The surface this binder covers is a sheet of strands studded with acidic and basic side chains, bordered by short stretches of helix and by loops that carry leucines and serines. It belongs to a DUF3558 domain-containing protein from Actinomycetes.

Target sequence: MKRTTLLATLFAATALAGCTSINGGNPTTGATQPPATQTSDTGSTGSPAARLNLDKVKGNPCDLLTAAQVSALGNVDVKTKTSSTGPVCTWEGKSLLDDSTYEVRIAADQTFENQLANSRSAAVFSEKTIDGVRTFSRDSTDASRSCLTIIEAGDKGTVGAAVDVAKNKLSTQKPCTESEKLAATVIGNLRG

The starting design is a 64-residue minibinder: MTEEEKELLIIEIYDALKLKRLRLLRDAEEDNDKSYKGTYRELNRQMEYIRKNYGDVLRKDEER

Co-folded model of the target and the binder:
């Protein structure tokens, strides 16, 4: 028997807490389809600042990226789940060494101000305006592998954009820079 | 399996555990969920096992 038995055992152990029994399906929800039209003035965005329209994606976080944008992420598998704060789409790198993982979460009932207030004390924290939209980036440790960027998405909601940078890309990619780039992409798609 | 193939797999498994631990903490904080601690301890135990038994592999990888 090949020595992959040890790996299979550890692989099963690595699936312990992250496994939701209902997430085994193939997520064909919208992540592979570009938005049909992005007109700049239909969604309540009266200015470049902060007027994003979460209703464009109808609660489907995989639609936050177009099919072309998903293809540009690289060698990934799509997974979905629903957390207590909202739905999540994860484009998980097929090789953790060579392929980054990208994740977006729609938190339609979490205000940017509440998330900002709760995040100011994070070990890594930085506010930034991206294309006229308020954001902050945070990490609970040192942002050496991953970072989360929270996007103000109207009066009541936020979108979280997280990147786990592939181990072999860390010499050229900074995690918070990558999460902010993902956030910028989401902002562009939600604006119009 | 060659020794190099075994070392690469150990590196990959350890890295996967690190990422799962980071994701667990991020999700718990975003959801204000306090139930993560048992899983966090188990991930730490698995990572400690690898550090104790394959620490030379991990250190060699970090030096590259």
């Amino acid at each position: 028997m090949k020595r992959t038995t040890l790996l299979a055992t550890l692989f099963a152990a690595t699936a312990l807490a992250g496994c939701t029994s209902i997430n085994g399906g193939n997520p064909t929800t919208g992540a592979t389809q570009p938005p049909a039209t992005q007109t700049s003035d239909t969604g309540s965005t009266g200015s470049p600042a902060a007027r994003l329209n979460l209703d464009k994606v109808k609660g489907n976080p995989c639609d936050l990226l177009t099919a072309a944008q998903v293809s540009a992420l690289g060698n990934v598998d799509v997974k979905t789940k629903t957390s207590s704060t909202g739905p999540v789409c994860t484009w998980e790198g097929k090789s953790l060494l060579d392929d980054s993982t990208y994740e977006v979460r729609i938190a339609a009932d979490q205000t940017f101000e509440n998330q900002l207030a709760n995040s100011r004390s994070a070990a890594v924290f930085s506010e930034k305006t991206i294309d006229g939209v308020r954001t902050f980036s945070r990490d609970s440790t040192d942002a050496s592998r991953s970072c989360l960027t929270i996007i103000e998405a109207g009066d009541k909601g936020t979108v979280g954009a997280a990147v786990d940078v592939a181990k072999n890309k860390l010499s050229t990619q900074k995690p918070c820079t990558e999460s902010e780039k993902l956030a910028a992409t989401v902002i562009g798609n939600l604006r119009g | 399996m060659t020794e190099e193939e075994k070392e690469l797999l150990i590196i990959e498994i350890y890295d996967a555990l690190k990422l799962k631990r980071l994701r667990l903490l991020r999700d718990a904080e975003e959801d204000n969920d306090k139930s993560y601690k048992g899983t966090y301890r188990e991930l730490n135990r698995q990572m400690e096992y690898i550090r104790k038994n394959y620490g030379d592999v991990l250190r060699k990888d970090e030096e590259r």

Its first helix lies across the site and supplies nearly every contact, while the second adds a salt bridge from D61 to the target's K167. All the effects described here are computed, by evaluating the interface in predicted structures, and none is measured. Each design is made from, and compared with, the best one so far, called the incumbent.

The first design, K6M/K20I, is predicted to weaken binding greatly. Binder position 6 has no stable contact with the target in either form. K20 only grazes the target's T14, L16, A17 and G18; isoleucine loses even that, and the binder moves. Such faint contacts hardly explain the loss, and either mutation could be responsible.

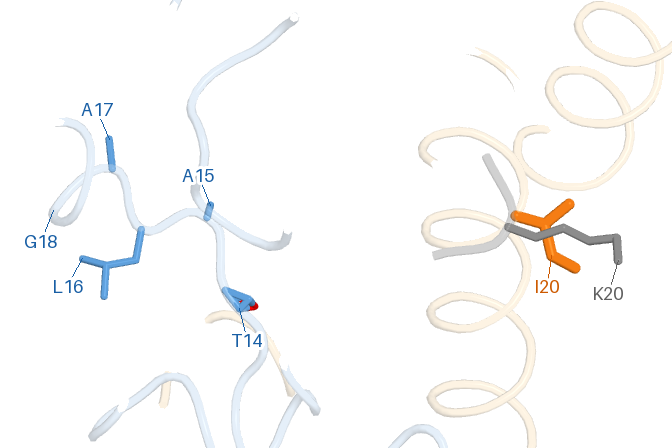
K20I beside the target's T14 to G18, with the old side chain in gray, the new one in orange and target residues in blue. The close-ups each come from a single predicted structure, whose polar contacts are dashed; the description keeps to bonds found in a majority of the models.

L19I is predicted to strengthen binding. The leucine rests against the target's L96, R145 and D164, whereas isoleucine keeps L96 and R145 and leaves D164. Branching closer to the backbone may suit this spot by preserving nonpolar contact while drawing a greasy group away from a carboxylate. This design becomes the incumbent.

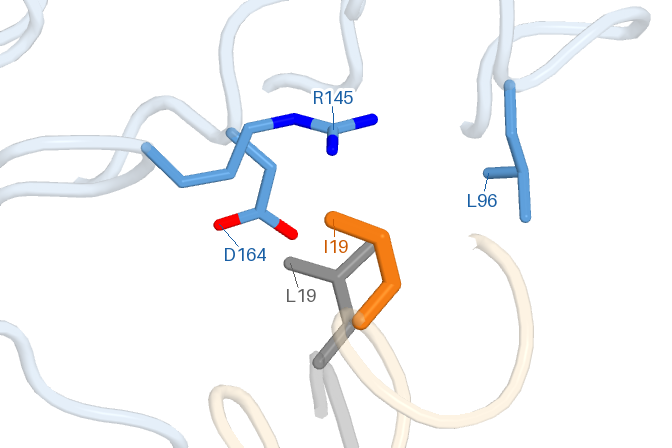
L19I with the target's L96, R145 and D164.

With I13L/L43P, predicted binding is much weaker. Binder I13 touches the target's L10, and leucine does not. The binder also shifts, separating its E30 from the target's L148 and breaking the hydrogen bond from its D31 to S83. Position 43 makes no lasting target contact, but it lies within the second helix, where proline cannot donate a backbone hydrogen bond. A disturbed fold is plausible, though the pair leaves the cause open.

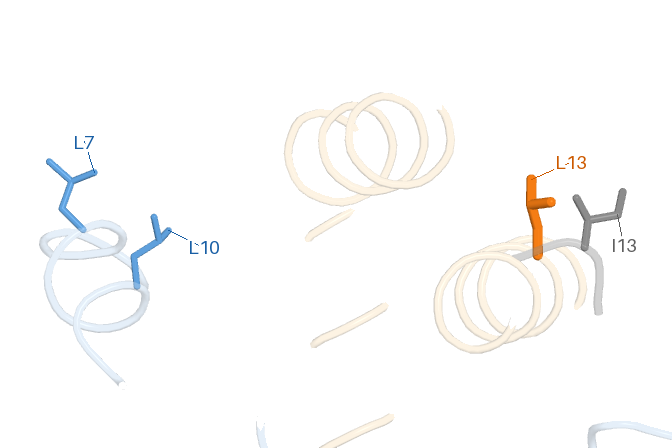
I13L with the target's L7 and L10.

L9Y leaves predicted binding about the same. The binder gives up its leucine's contact with the target's L7, settles differently, and loses a hydrogen bond from D31 to the backbone of the target's T85. These contacts seem to count for little here, and the incumbent stays.

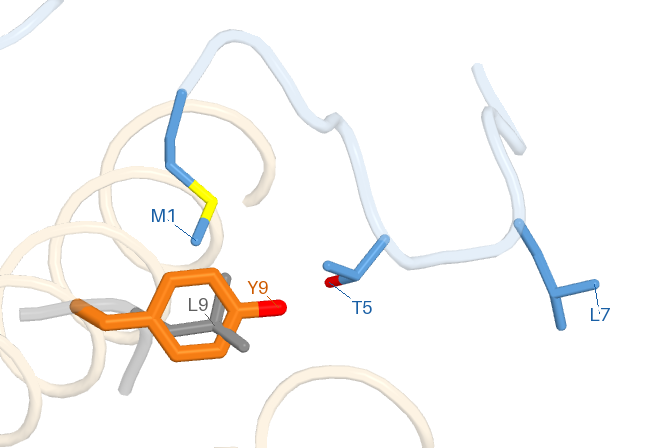
L9Y with the target's M1, T5 and L7.

The pair D15Y/L25F is predicted to weaken binding sharply. Binder D15 forms a salt bridge with the target's R145 and lies against K167. Tyrosine touches both but has no negative charge to offer them. Phenylalanine at 25 reaches the target's S140, which the leucine does not consistently touch in this incumbent, and the displaced binder loses the contact between its L22 and R145. The missing salt bridge is a reasonable suspect, although the added ring could also be costly.

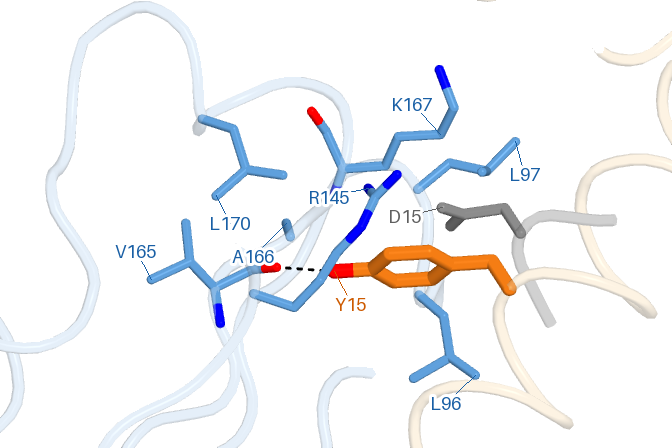
D15Y among target residues including L96, L97, R145 and K167.

For E30M/E48K, the prediction is stronger binding. Binder E30 pairs with the target's R105, but it also sits close to the like-charged E103 and against the nonpolar L148. Methionine retains the packing with R105 and L148, giving up both the salt bridge and the repulsion. The binder adjusts, and its D31 loses hydrogen bonds to the target's S84 and the T85 backbone. A neutral, flexible chain may fit this mixed patch better than an acid does. Position 48 stays off the interface, but a charge reversal there could still contribute, so both mutations share the credit and join L19I in the incumbent.

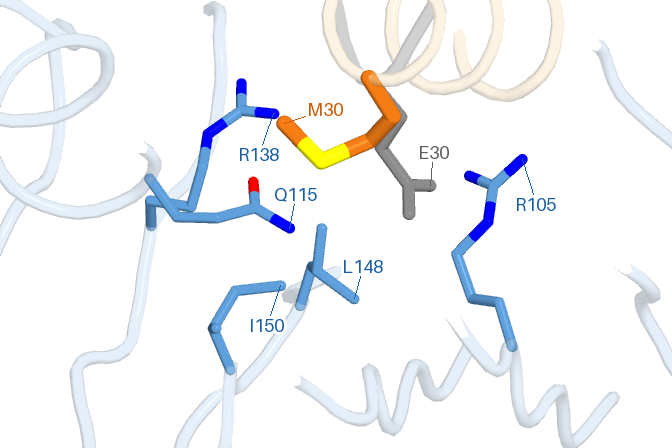
E30M with the target's R105, Q115, R138, L148 and I150.

L22V is predicted to weaken binding. The binder's leucine lies along the target's R145, whose long side chain offers a nonpolar stem as well as a charge. Valine touches S146 instead, and the binder repositions. The shorter side chain probably cannot reach far enough to support the arginine.

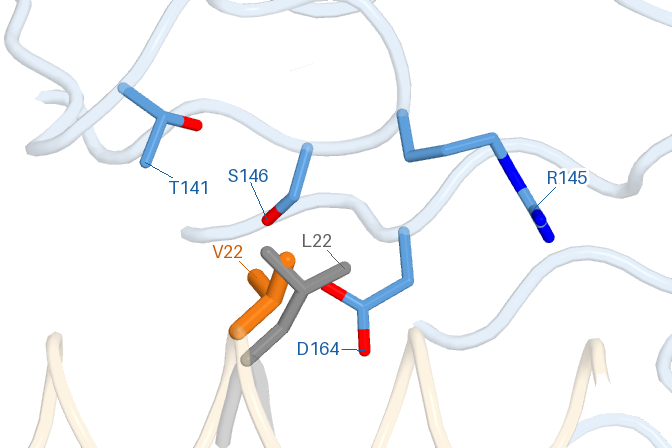
L22V with the target's T141, R145, S146 and D164.

Weaker binding is also predicted for L22Y/Y54L. Tyrosine at binder position 22 keeps the target's R145, adds S146, and forms hydrogen bonds with D142 and S144, again with a change in placement. Position 54 has no regular target contact before or after. More contacts need not mean a better interface: the ring may fit awkwardly, or removing Y54 may unsettle the binder itself.

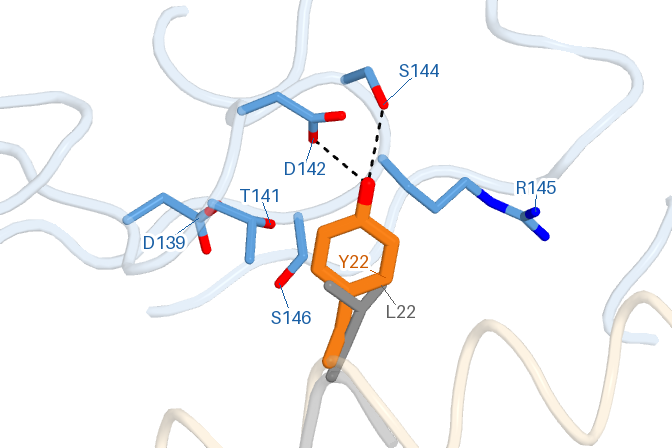
L22Y with target residues including D142, S144, R145 and S146.

R26I/Q46R is predicted to weaken binding severely, and the binder can no longer be placed on the target with confidence. In the incumbent, R26 forms salt bridges with the target's E103 and D164, hydrogen-bonds to S146, and lies over L148 and A162, despite the like charge of R105 nearby. Isoleucine has neither the reach nor the charge to do all this. Since binder Q46 makes no persistent target contact, losing R26 is the likelier cause, though it is not tested alone.

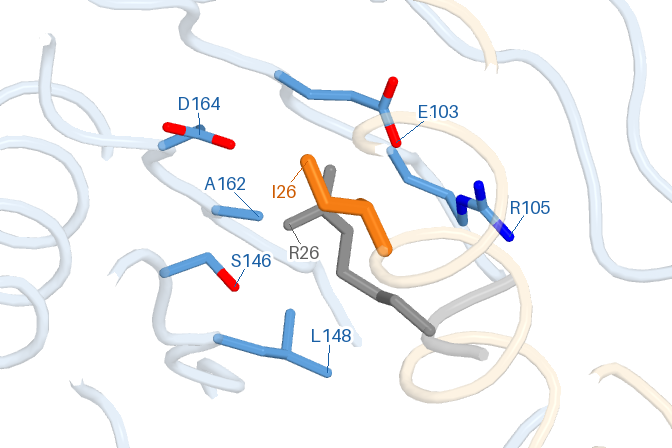
R26I with the target's E103, R105, S146, L148, A162 and D164.

L25W brings a large drop in predicted binding. In the current incumbent the binder's L25 rests against the target's S140, and tryptophan does the same. The contacts do not explain the drop, though a bulky ring may be hard to accommodate beside this loop.

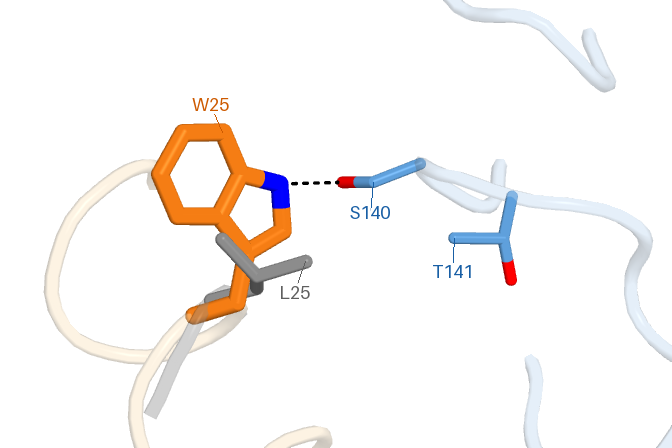
L25W with the target's S140 and T141.

L25Y is predicted to weaken binding too, by less than tryptophan does. The contact with the target's S140 remains while the binder shifts. Both single mutations fit the inference that this position prefers leucine to an aromatic ring, which is further reason not to blame D15Y alone for the result of D15Y/L25F.

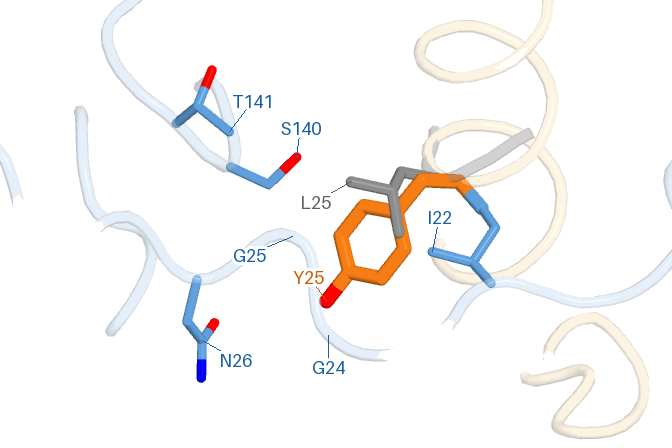
L25Y with target residues including S140 and T141.

With D27E, binding is predicted to weaken. Binder D27 bridges the target's K81 and R105 while sitting near the acidic E103. Glutamate escapes that repulsion but keeps only K81, and the binder moves. The charge is unchanged, so the extra methylene probably carries the carboxylate out of the spot where it can serve both partners.

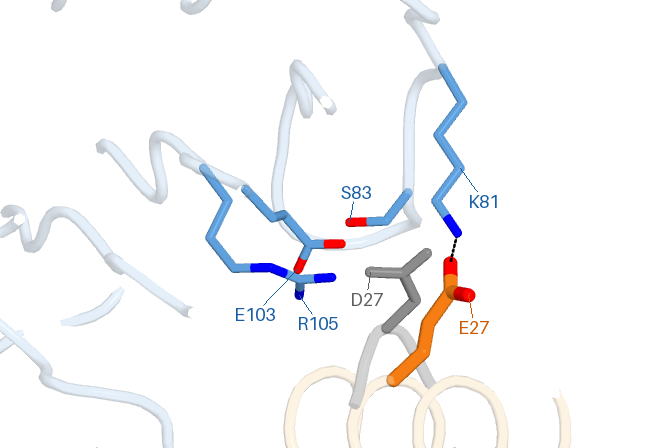
D27E with the target's K81, S83, E103 and R105.

D61N is predicted to weaken binding. The salt bridge from the binder's second helix to the target's K167 dwindles to a glancing touch, and binder D15 loses its contact with that lysine as well. Asparagine is nearly the same size and shape as aspartate, which points to the charge as what matters.

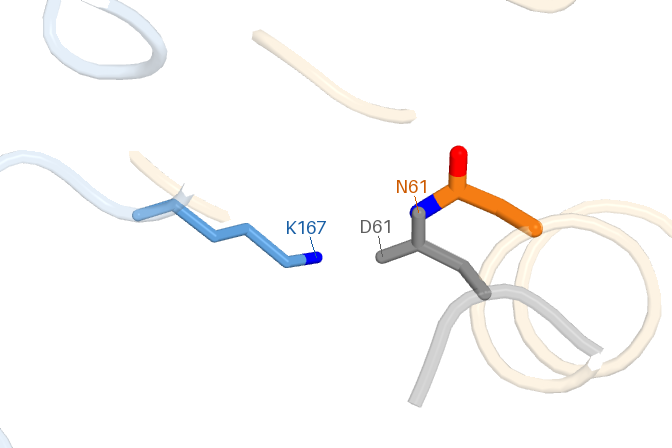
D61N with the target's K167.

L9I makes little difference to predicted binding. In this incumbent neither leucine nor isoleucine at binder position 9 stays in contact with the target. Together with L9Y, this suggests a tolerant position, and the leucine is kept.

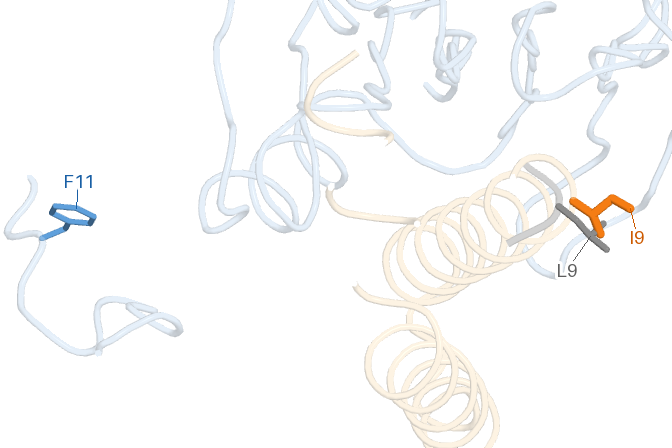
L9I with the target's F11.

The design L8H/K18I is predicted to strengthen binding. Binder position 8 only brushes the target's L97, whether as leucine or histidine. K18 has no stable target contact, and isoleucine comes just within reach of R145. Removing a positive charge near that arginine might help, but these light contacts do not establish a reason or separate the mutations. Both enter the incumbent.

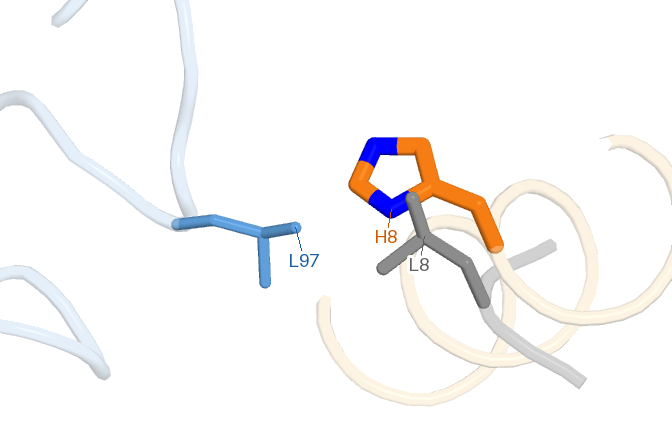
L8H with the target's L97.

D15L/L22N is predicted to weaken binding greatly. Leucine at binder position 15 keeps the target's L97 and K167 and adds L96, but forfeits the salt bridge with R145. Asparagine at 22 trades packing against R145 and S146 for a hydrogen bond to S146. As the binder shifts, its I18 settles against R145, while I19 leaves that arginine, E12 leaves L97, and R26 loses its hydrogen bond to S146. Both mutations take support from R145, a plausible common cause, though their shares are unknown.

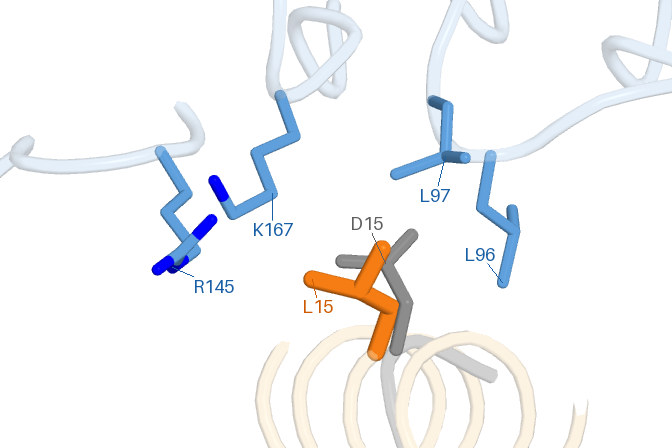
D15L with the target's L96, L97, R145 and K167.

The best design overall therefore carries L8H/K18I/L19I/E30M/E48K. It is predicted to bind far more strongly than the start, with a confidently modelled interface.

Final sequence: MTEEEKEHLIIEIYDALIIKRLRLLRDAEMDNDKSYKGTYRELNRQMKYIRKNYGDVLRKDEER

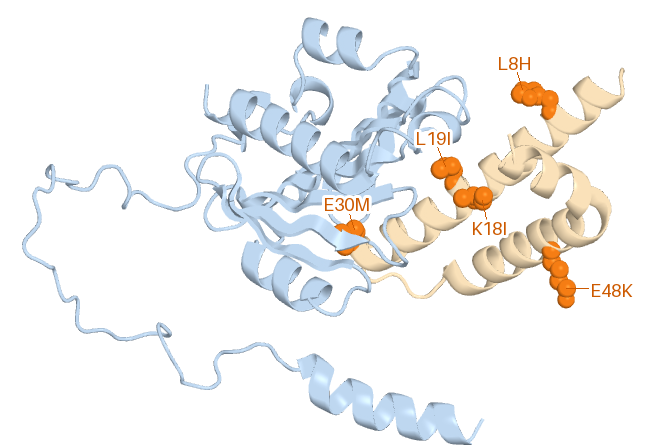
The final complex, with the target in pale blue, the binder in pale orange and the side chains that differ from the start as orange spheres.

For this target, the predictions favor a helix that matches the charges on the sheet and lays moderately sized nonpolar side chains against the loops. At the center, binder R26 reaches the target's E103 and D164, and a short acid at 27 spans K81 and R105. Acids at 15 and 61 meet the target's R145 and K167, with the cleaner evidence at 61. Binder R23 pairs with E92 and D164, E29 pairs with R138, and D31 hydrogen-bonds to S83 and T85, although none of these is tested by mutation.

Among the nonpolar positions, the predictions favor isoleucine at 19 against the target's L96 and R145, leucine at 22 along R145, and leucine at 25 beside S140. Methionine at 30, over R105, R138 and L148, is favored as part of a pair, as are histidine at 8 and isoleucine at 18. Binder I11 and E12 cover the target's L97, and position 9 accepts the substitutions tried. The predictions argue against aromatic rings at 25, a shorter side chain at 22, a longer acid at 27 and a neutral amide at 61. With less certainty, because the mutations come in pairs, they also argue against removing the charge at 15 or 26 and against placing proline within the second helix.